Interviewer: The target is a bacterial RES domain-containing protein: MHPPQTLWRISNYADLSGKGGLIGPARWHSKGRPIIYLATSPASALLETLVHLEISTLTALPRNYQLLRIQVADTVSAAAIEPDHLTDDWRTQTLLTRSIGDQWLRQGASALLYVPSAIVPFTQNVLLNPLHLDASHCQILSAQHYPFDDRLLRQTSPG

The starting minibinder is: DYEVENISGGYLRALVRYNGREIMFAGRYDPEDPFNEDPYIIAVQFELEEDEEVTEEEVEEAYEKGEELLFEILKEELEEEEEQ

Predicted structure:
């Protein structure tokens, strides 16, 4: 049990189904698994989103993204990855992190898993397992249109 | 062709062979009146090989069919318990 908290996600879908994980893999899951990646602050959510979008390859910023504010009830089960149980180079060992996430999802031991951020030092991200019974006690409180700042998209004009 | 992973407290999770795939379905049912309506689907999980993929259409079909599949499982499991 943990105190109630607010978690954050920037997404083009305002739901907690995790359907995107069925289609494609990411750092902590292989494809075919429903999973939601959450951040502990809106700023972390933005940085994670920018990295995922591979912003350098875009010609325009997405217009359908929303900032999701998610309330997590204090009864929602949670676990954490002990950082010293990861190898020193875990950030580049995607097969390792996927195996950990896949096993957590398969076992269904908790609805939430706190993991270290690969992008922001001293920061945790939170994985949500939609298959877990407790997942229904995570609620989207608001979903606000998120207008990306145009300065995030830079192009160098040929001189 | 299914295997129940959990069935209690208004929660049902089962691994089902459907259209040649193994799919984990999770859903909610009313424990006080379990046969009144189909279970609500919460989520599905596919067991995919490395070179295997699913489409958005296949995902939507799984969600649409999952409630019916879980209802049939719920009936078989709870009726079997009553007969014992």
């Amino acid at each position: 049990m943990h105190p109630p908290q607010t978690l954050w996600r920037i997404s083009n879908y305002a739901d907690l189904s995790g359907k995107g994980g069925l289609i494609g893999p990411a750092r902590w899951h292989s494809k075919g698994r429903p999973i939601i990646y959450l951040a502990t602050s809106p700023a972390s959510a933005l940085l994670e989103t920018l990295v995922h979008l591979e912003i350098s390859t875009l010609t325009a910023l997405p217009r359908n993204y929303q900032l999701l504010r998610i309330q997590v009830a204090d009864t929602v089960s949670a676990a954490a990855i002990e950082p010293d149980h990861l190898t020193d180079d875990w950030r580049t060992q995607t097969l390792l992190t996927r195996s950990i996430g896949d096993q957590w999802l398969r076992q269904g031991a908790s609805a939430l898993l706190y993991v270290p951020s690969a992008i922001v030092p001293f920061t945790q991200n939170v994985l949500l397992n939609p298959l877990h019974l407790d997942a229904s006690h995570c609620q989207i409180l608001s979903a606000q249109h998120y207008p990306f700042d145009d300065r995030l998209l830079r192009q160098t004009s040929p001189g | 062709d299914y295997e129940v992973e959990n069935i209690s407290g208004g929660y049902l999770r089962a691994l089902v062979r459907y259209n040649g795939r193994e799919i984990m379905f999770a859903g909610r049912y009313d424990p006080e009146d379990p046969f009144n309506e189909d279970p609500y689907i919460i989520a599905v999980q596919f067991e995919l090989e490395e070179d295997e993929e699913v489409t958005e259409e296949e995902v939507e079909e799984a969600y649409e069919k999952g409630e019916e599949l879980l209802f049939e499982i719920l009936k078989e499991e709870l009726e079997e318990e009553e007969e014992q």

Where do they meet?

Designer: Binder strands cover target Pro130, Leu131, Leu133 and Gly32 through Pro34. A binder loop follows target Lys31, and a binder helix meets target Lys19 and Leu22. Every structure and binding effect here is a computed judgment, not a measurement.

Interviewer: The first round swaps binder Arg13 to Lys, Glu52 to Pro and Val54 to Phe. Does that make a better binder?

Designer: Arg13 grazes target Gly108 and Leu131, Glu52's backbone hydrogen-bonds to target Lys31, and Val54 rests on target Ile23. No, it is predicted far worse, with no reliable placement. Proline may distort the loop, though any of the swaps could be responsible.

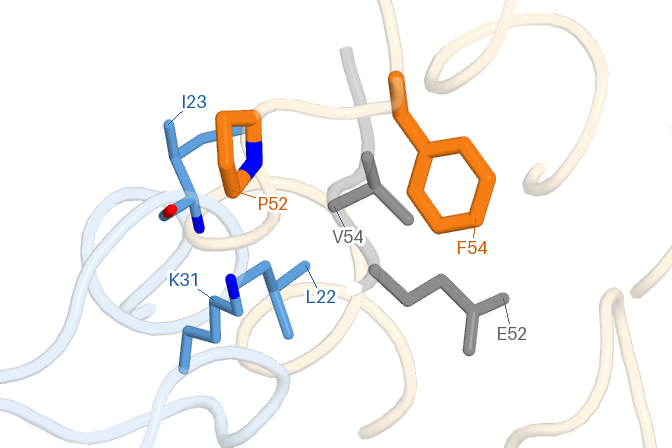
Val54 to Phe and Glu52 to Pro, old side chains gray and new orange, with target Leu22, Ile23 and Lys31 in blue. The close-ups each come from a single predicted structure, whose polar contacts are dashed; only those that persist from model to model count as bonds in the text.

Interviewer: Do Ile42 to Thr, Val54 to Ile and Tyr63 to Phe damage binding?

Designer: The originals respectively skim target Pro130, contact Ile23 and lean on Lys19. They don't; predicted binding improves, and this becomes the working design. Those contacts persist, while Thr42 brushes target Ser17 and Phe63 presses against it. A snugger fit is plausible, but no single swap earns the credit.

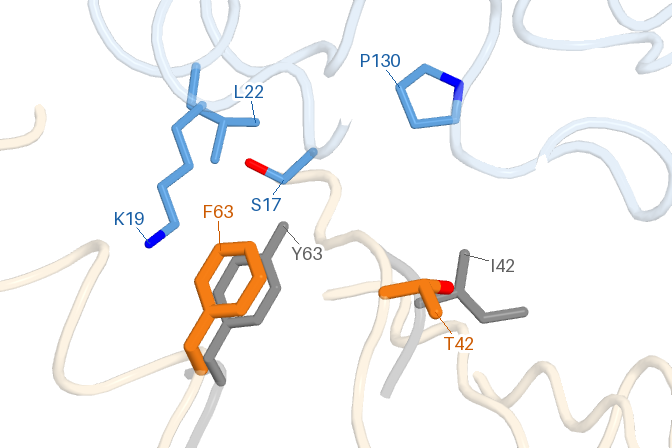
Tyr63 to Phe and Ile42 to Thr, with target Ser17, Lys19, Leu22 and Pro130.

Interviewer: Is binding preserved with Glu53 to Trp, Glu56 to Leu and Glu60 to Ser?

Designer: These glutamates respectively graze target Lys31, contact Ile23 and form a salt bridge with Lys19. No, predicted binding falls sharply, leaving no dependable complex. Removing three negative charges around two target lysines probably costs attraction.

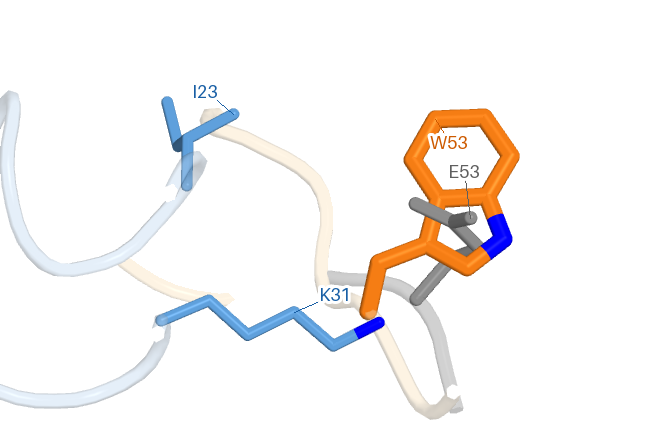
Glu53 to Trp, with target Ile23 and Lys31.

Interviewer: With Ala26 to Lys, Val44 to Ala and Glu49 to His, is it stronger or weaker?

Designer: All make faint contact: Ala26 with target Leu131, Val44 with target Leu22 and Pro34, Glu49 with target Lys31. Much weaker in the prediction, with placement uncertain. A long, charged lysine may fit poorly beside target Leu131.

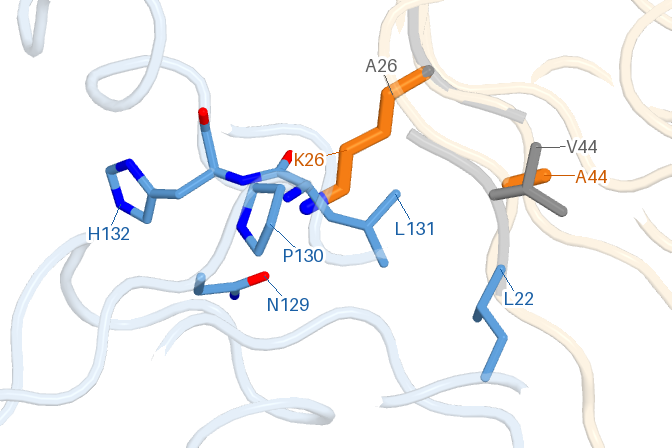
Val44 to Ala and Ala26 to Lys, with target Leu22 and Asn129 through His132.

Interviewer: Do Ala43 to Pro, Glu47 to Ile and Glu50 to Ala improve it?

Designer: Ala43 nestles against target Pro130 and Leu131, Glu47 has no lasting contact, and Glu50's backbone bonds to target Lys31. No, the modelled result is far worse, without a trustworthy arrangement. Proline lacks a backbone hydrogen-bond donor and may disrupt the fourth strand.

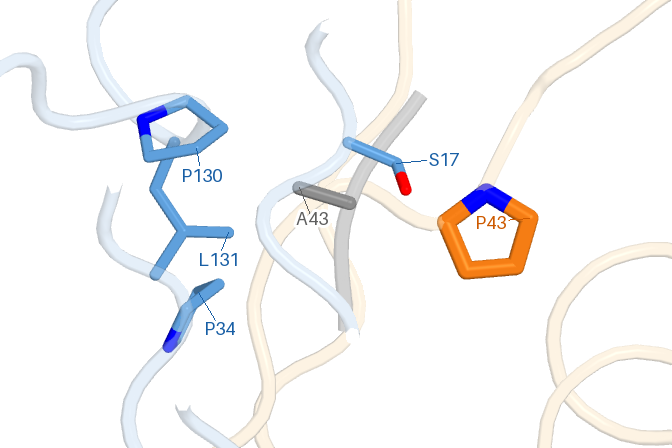
Ala43 to Pro, with target Ser17, Pro34, Pro130 and Leu131.

Interviewer: Do Arg13 to Trp, Arg28 to His and Ile54 to Met hurt?

Designer: The originals respectively brush target Leu131, hydrogen-bond to Ser136 and contact Ile23. They do; predicted binding suffers badly, and the new contacts are unresolved. Histidine may be too short for target Ser136, or tryptophan too bulky for its site.

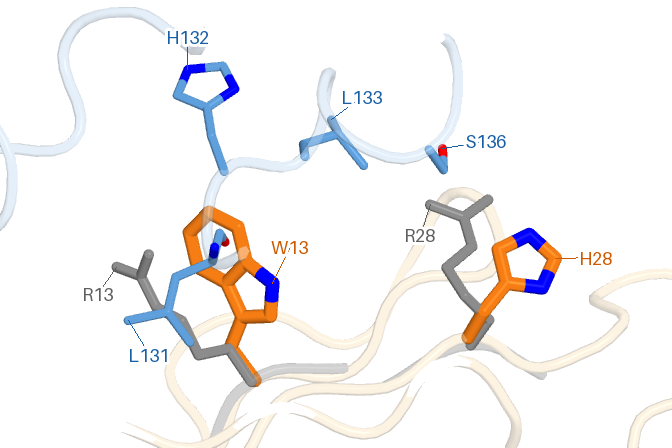
Arg28 to His and Arg13 to Trp, with target Leu131, His132, Leu133 and Ser136.

Interviewer: Does binding hold with Glu60 to Tyr and Phe63 to Trp?

Designer: On the helix, Glu60 pairs with target Lys19, and Phe63 covers target Ser17 and Lys19. No, predicted binding is reduced. Trp63 keeps both contacts, but Tyr60 makes no lasting one, and binder Val59 loses target Lys19. The missing salt bridge is a likely contributor.

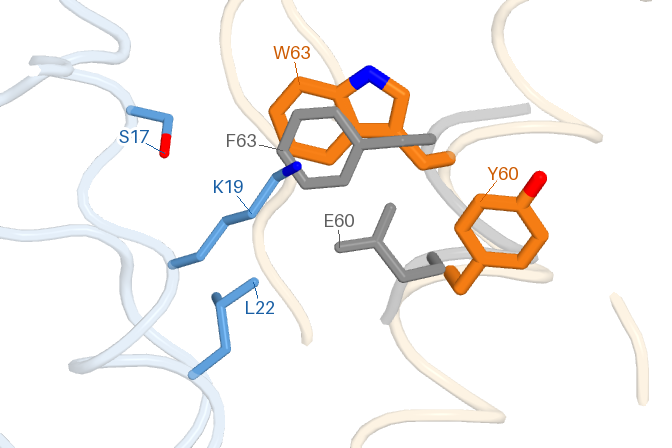
Phe63 to Trp and Glu60 to Tyr, with target Ser17, Lys19 and Leu22.

Interviewer: Would Leu48 to Gln and Glu50 to Trp strengthen or weaken it?

Designer: Leu48 lies against target Lys31 and Gly32, and Glu50's backbone bonds to that lysine. They are predicted to weaken it greatly, with no clear docking. Polar glutamine may loosen the loop's packing, or tryptophan may crowd it.

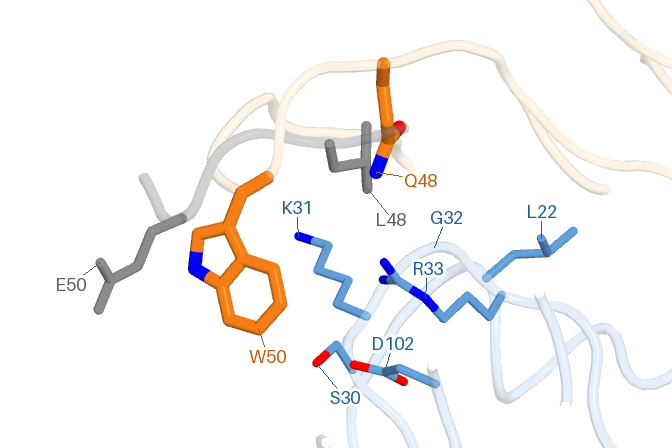
Leu48 to Gln and Glu50 to Trp, with target residues including Lys31, Gly32 and Arg33.

Interviewer: Is it better with Arg13 to Lys, Val44 to Thr and Glu49 to Ala?

Designer: Arg13 skims target Leu131, Val44 target Leu22 and Pro34, and Glu49 target Lys31. No, it is computed to be far worse and cannot be placed reliably. Such light contacts don't explain the loss.

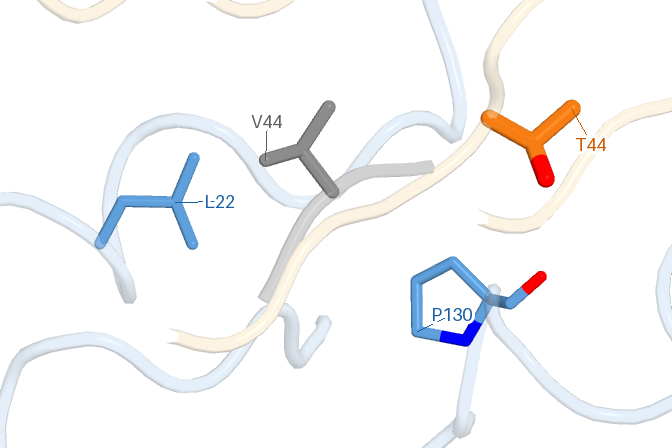
Val44 to Thr, with target Leu22 and Pro130.

Interviewer: Do Asp51 to Gly and Glu53 to Gln harm binding?

Designer: Both loop residues only just reach target Lys31. They do; expected binding drops steeply, with no settled placement. Lost negative charge or glycine's flexibility could explain it.

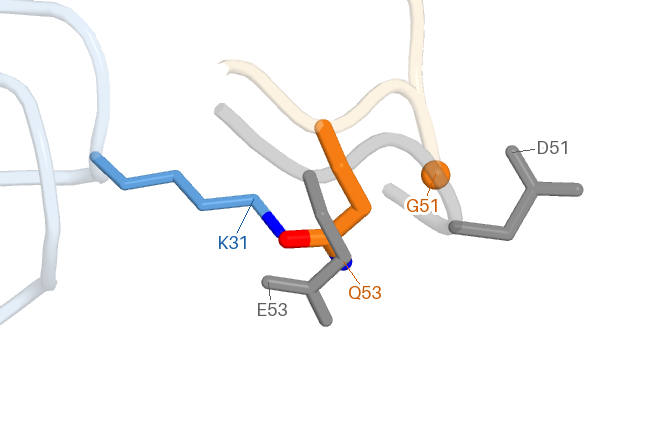
Glu53 to Gln and Asp51 to Gly, with target Lys31.

Interviewer: Is binding preserved with Val44 to Ala and Asp51 to Asn?

Designer: Val44 brushes target Leu22 and Pro34, and Asp51 target Lys31. Yes, predicted binding is essentially preserved, though the swaps aren't kept. Both retain their light contacts, and Ala44 also grazes target Leu131. Binder Glu53 gains a salt bridge to target Lys31 while binder Arg28 loses target Ser136, perhaps an even trade.

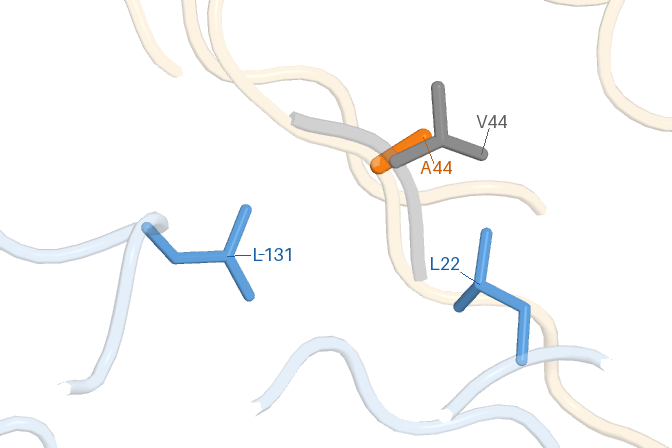
Val44 to Ala, with target Leu22 and Leu131.

Interviewer: Stronger or weaker with Arg13 to Leu and Met24 to Arg?

Designer: Both graze target Leu131 from neighbouring strands. Stronger, by prediction, and both join the working design. The new side chains still touch it only lightly, so contacts don't explain the gain, though leucine may suit that nonpolar neighbour.

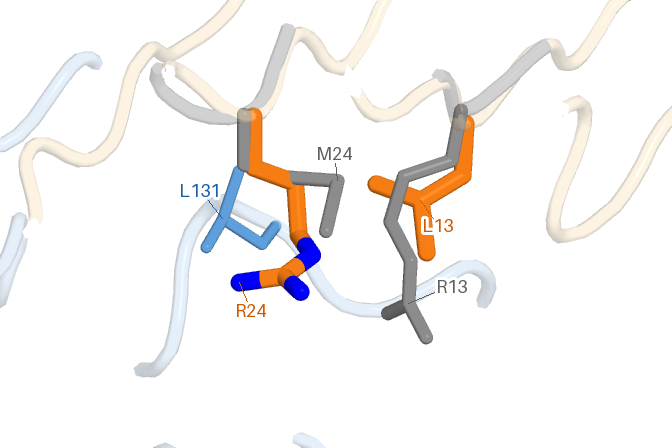
Met24 to Arg and Arg13 to Leu, with target Leu131.

Interviewer: Do Thr42 to Ile and Val59 to Leu make it better?

Designer: Thr42 skims target Ser17 and Pro130, and Val59 sits against target Lys19 and Leu22. No, it is predicted far worse, without a credible complex. The starting design accommodates Ile42, so crowding by the larger Leu59 is my suspicion, although this round doesn't isolate it.

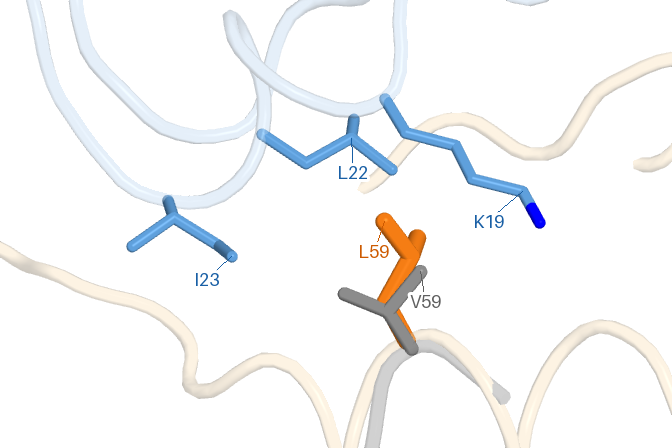
Val59 to Leu, with target Lys19, Leu22 and Ile23.

Interviewer: Do Tyr11 to Arg, Phe46 to Glu and Glu52 to Asp damage binding?

Designer: Tyr11 hydrogen-bonds to target Leu131's backbone and contacts target His132 and Leu133. Phe46 covers target Leu22 and pairs backbones with target Gly32, while Glu52's backbone holds target Lys31. They do; modelled binding suffers heavily, and placement is unclear. Putting a carboxylate against target Leu22 is probably costly.

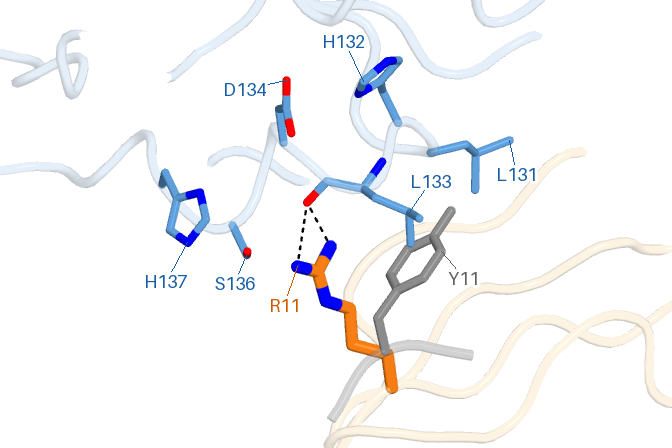
Tyr11 to Arg, with target residues including Leu131, His132 and Leu133.

Interviewer: Is binding preserved with Tyr11 to Phe and Glu22 to Arg?

Designer: Tyr11 has those same contacts, and binder Glu22 has no consistent partner on the target. It is predicted to be preserved and improved, so both swaps stay. Phe11 keeps only target Leu133, Arg22 still lacks a partner, and binder Ile54 gains target Leu22. The tyrosine's hydrogen bond seems dispensable, but either swap could supply the gain.

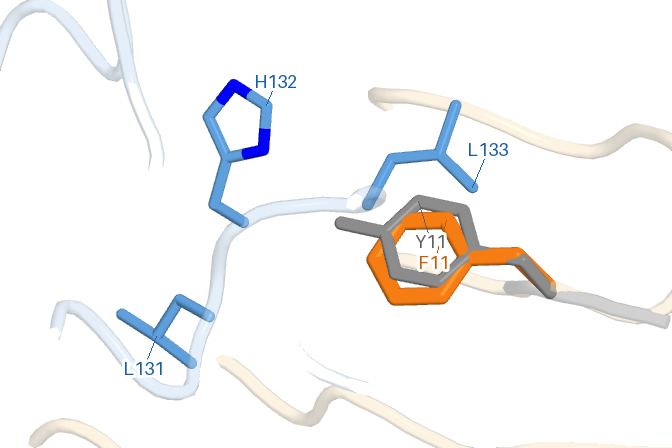
Tyr11 to Phe, with target Leu131, His132 and Leu133.

Interviewer: Which design is best overall?

Designer: That one, predicted far better than the start. It carries Tyr11 to Phe, Arg13 to Leu, Glu22 to Arg, Met24 to Arg, Ile42 to Thr, Val54 to Ile and Tyr63 to Phe: DYEVENISGGFLLALVRYNGRRIRFAGRYDPEDPFNEDPYITAVQFELEEDEEITEEEVEEAFEKGEELLFEILKEELEEEEEQ

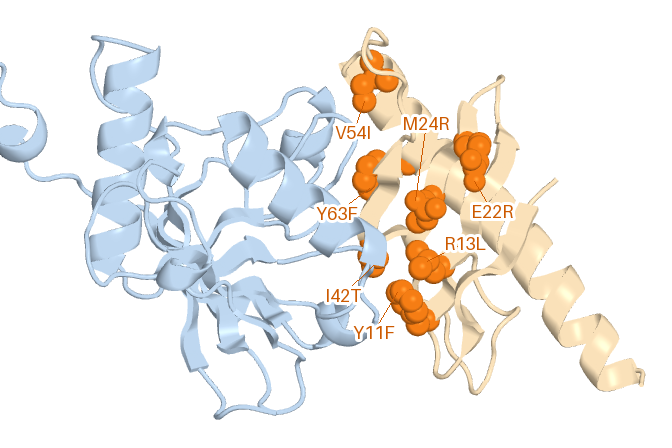
The final complex, target pale blue and binder pale orange, with changed side chains as orange spheres.

Interviewer: What does this target want from a binder?

Designer: The predictions favor nonpolar strand residues, Phe11, Leu13, Ala26 and Ala43, over target Pro130, Leu131 and Leu133. Alongside them, Gln45 spans target Arg33, Pro34 and Leu131, and Arg28 hydrogen-bonds to target Ser136. They also favor hydrophobic Phe46, Ile54 and compact Val59 around target Leu22, Leu48 against target Lys31 and Gly32, and aromatic Phe63 by target Ser17 and Lys19. Acidic Glu53 and Glu60 pair with target Lys31 and Lys19 respectively.

Because the swaps come in groups, the cautions are inferences: avoid proline in the contacting strand or loop, charge on the nonpolar patches, extra bulk at binder positions 59 and 63, and removing several acids near the target's lysines.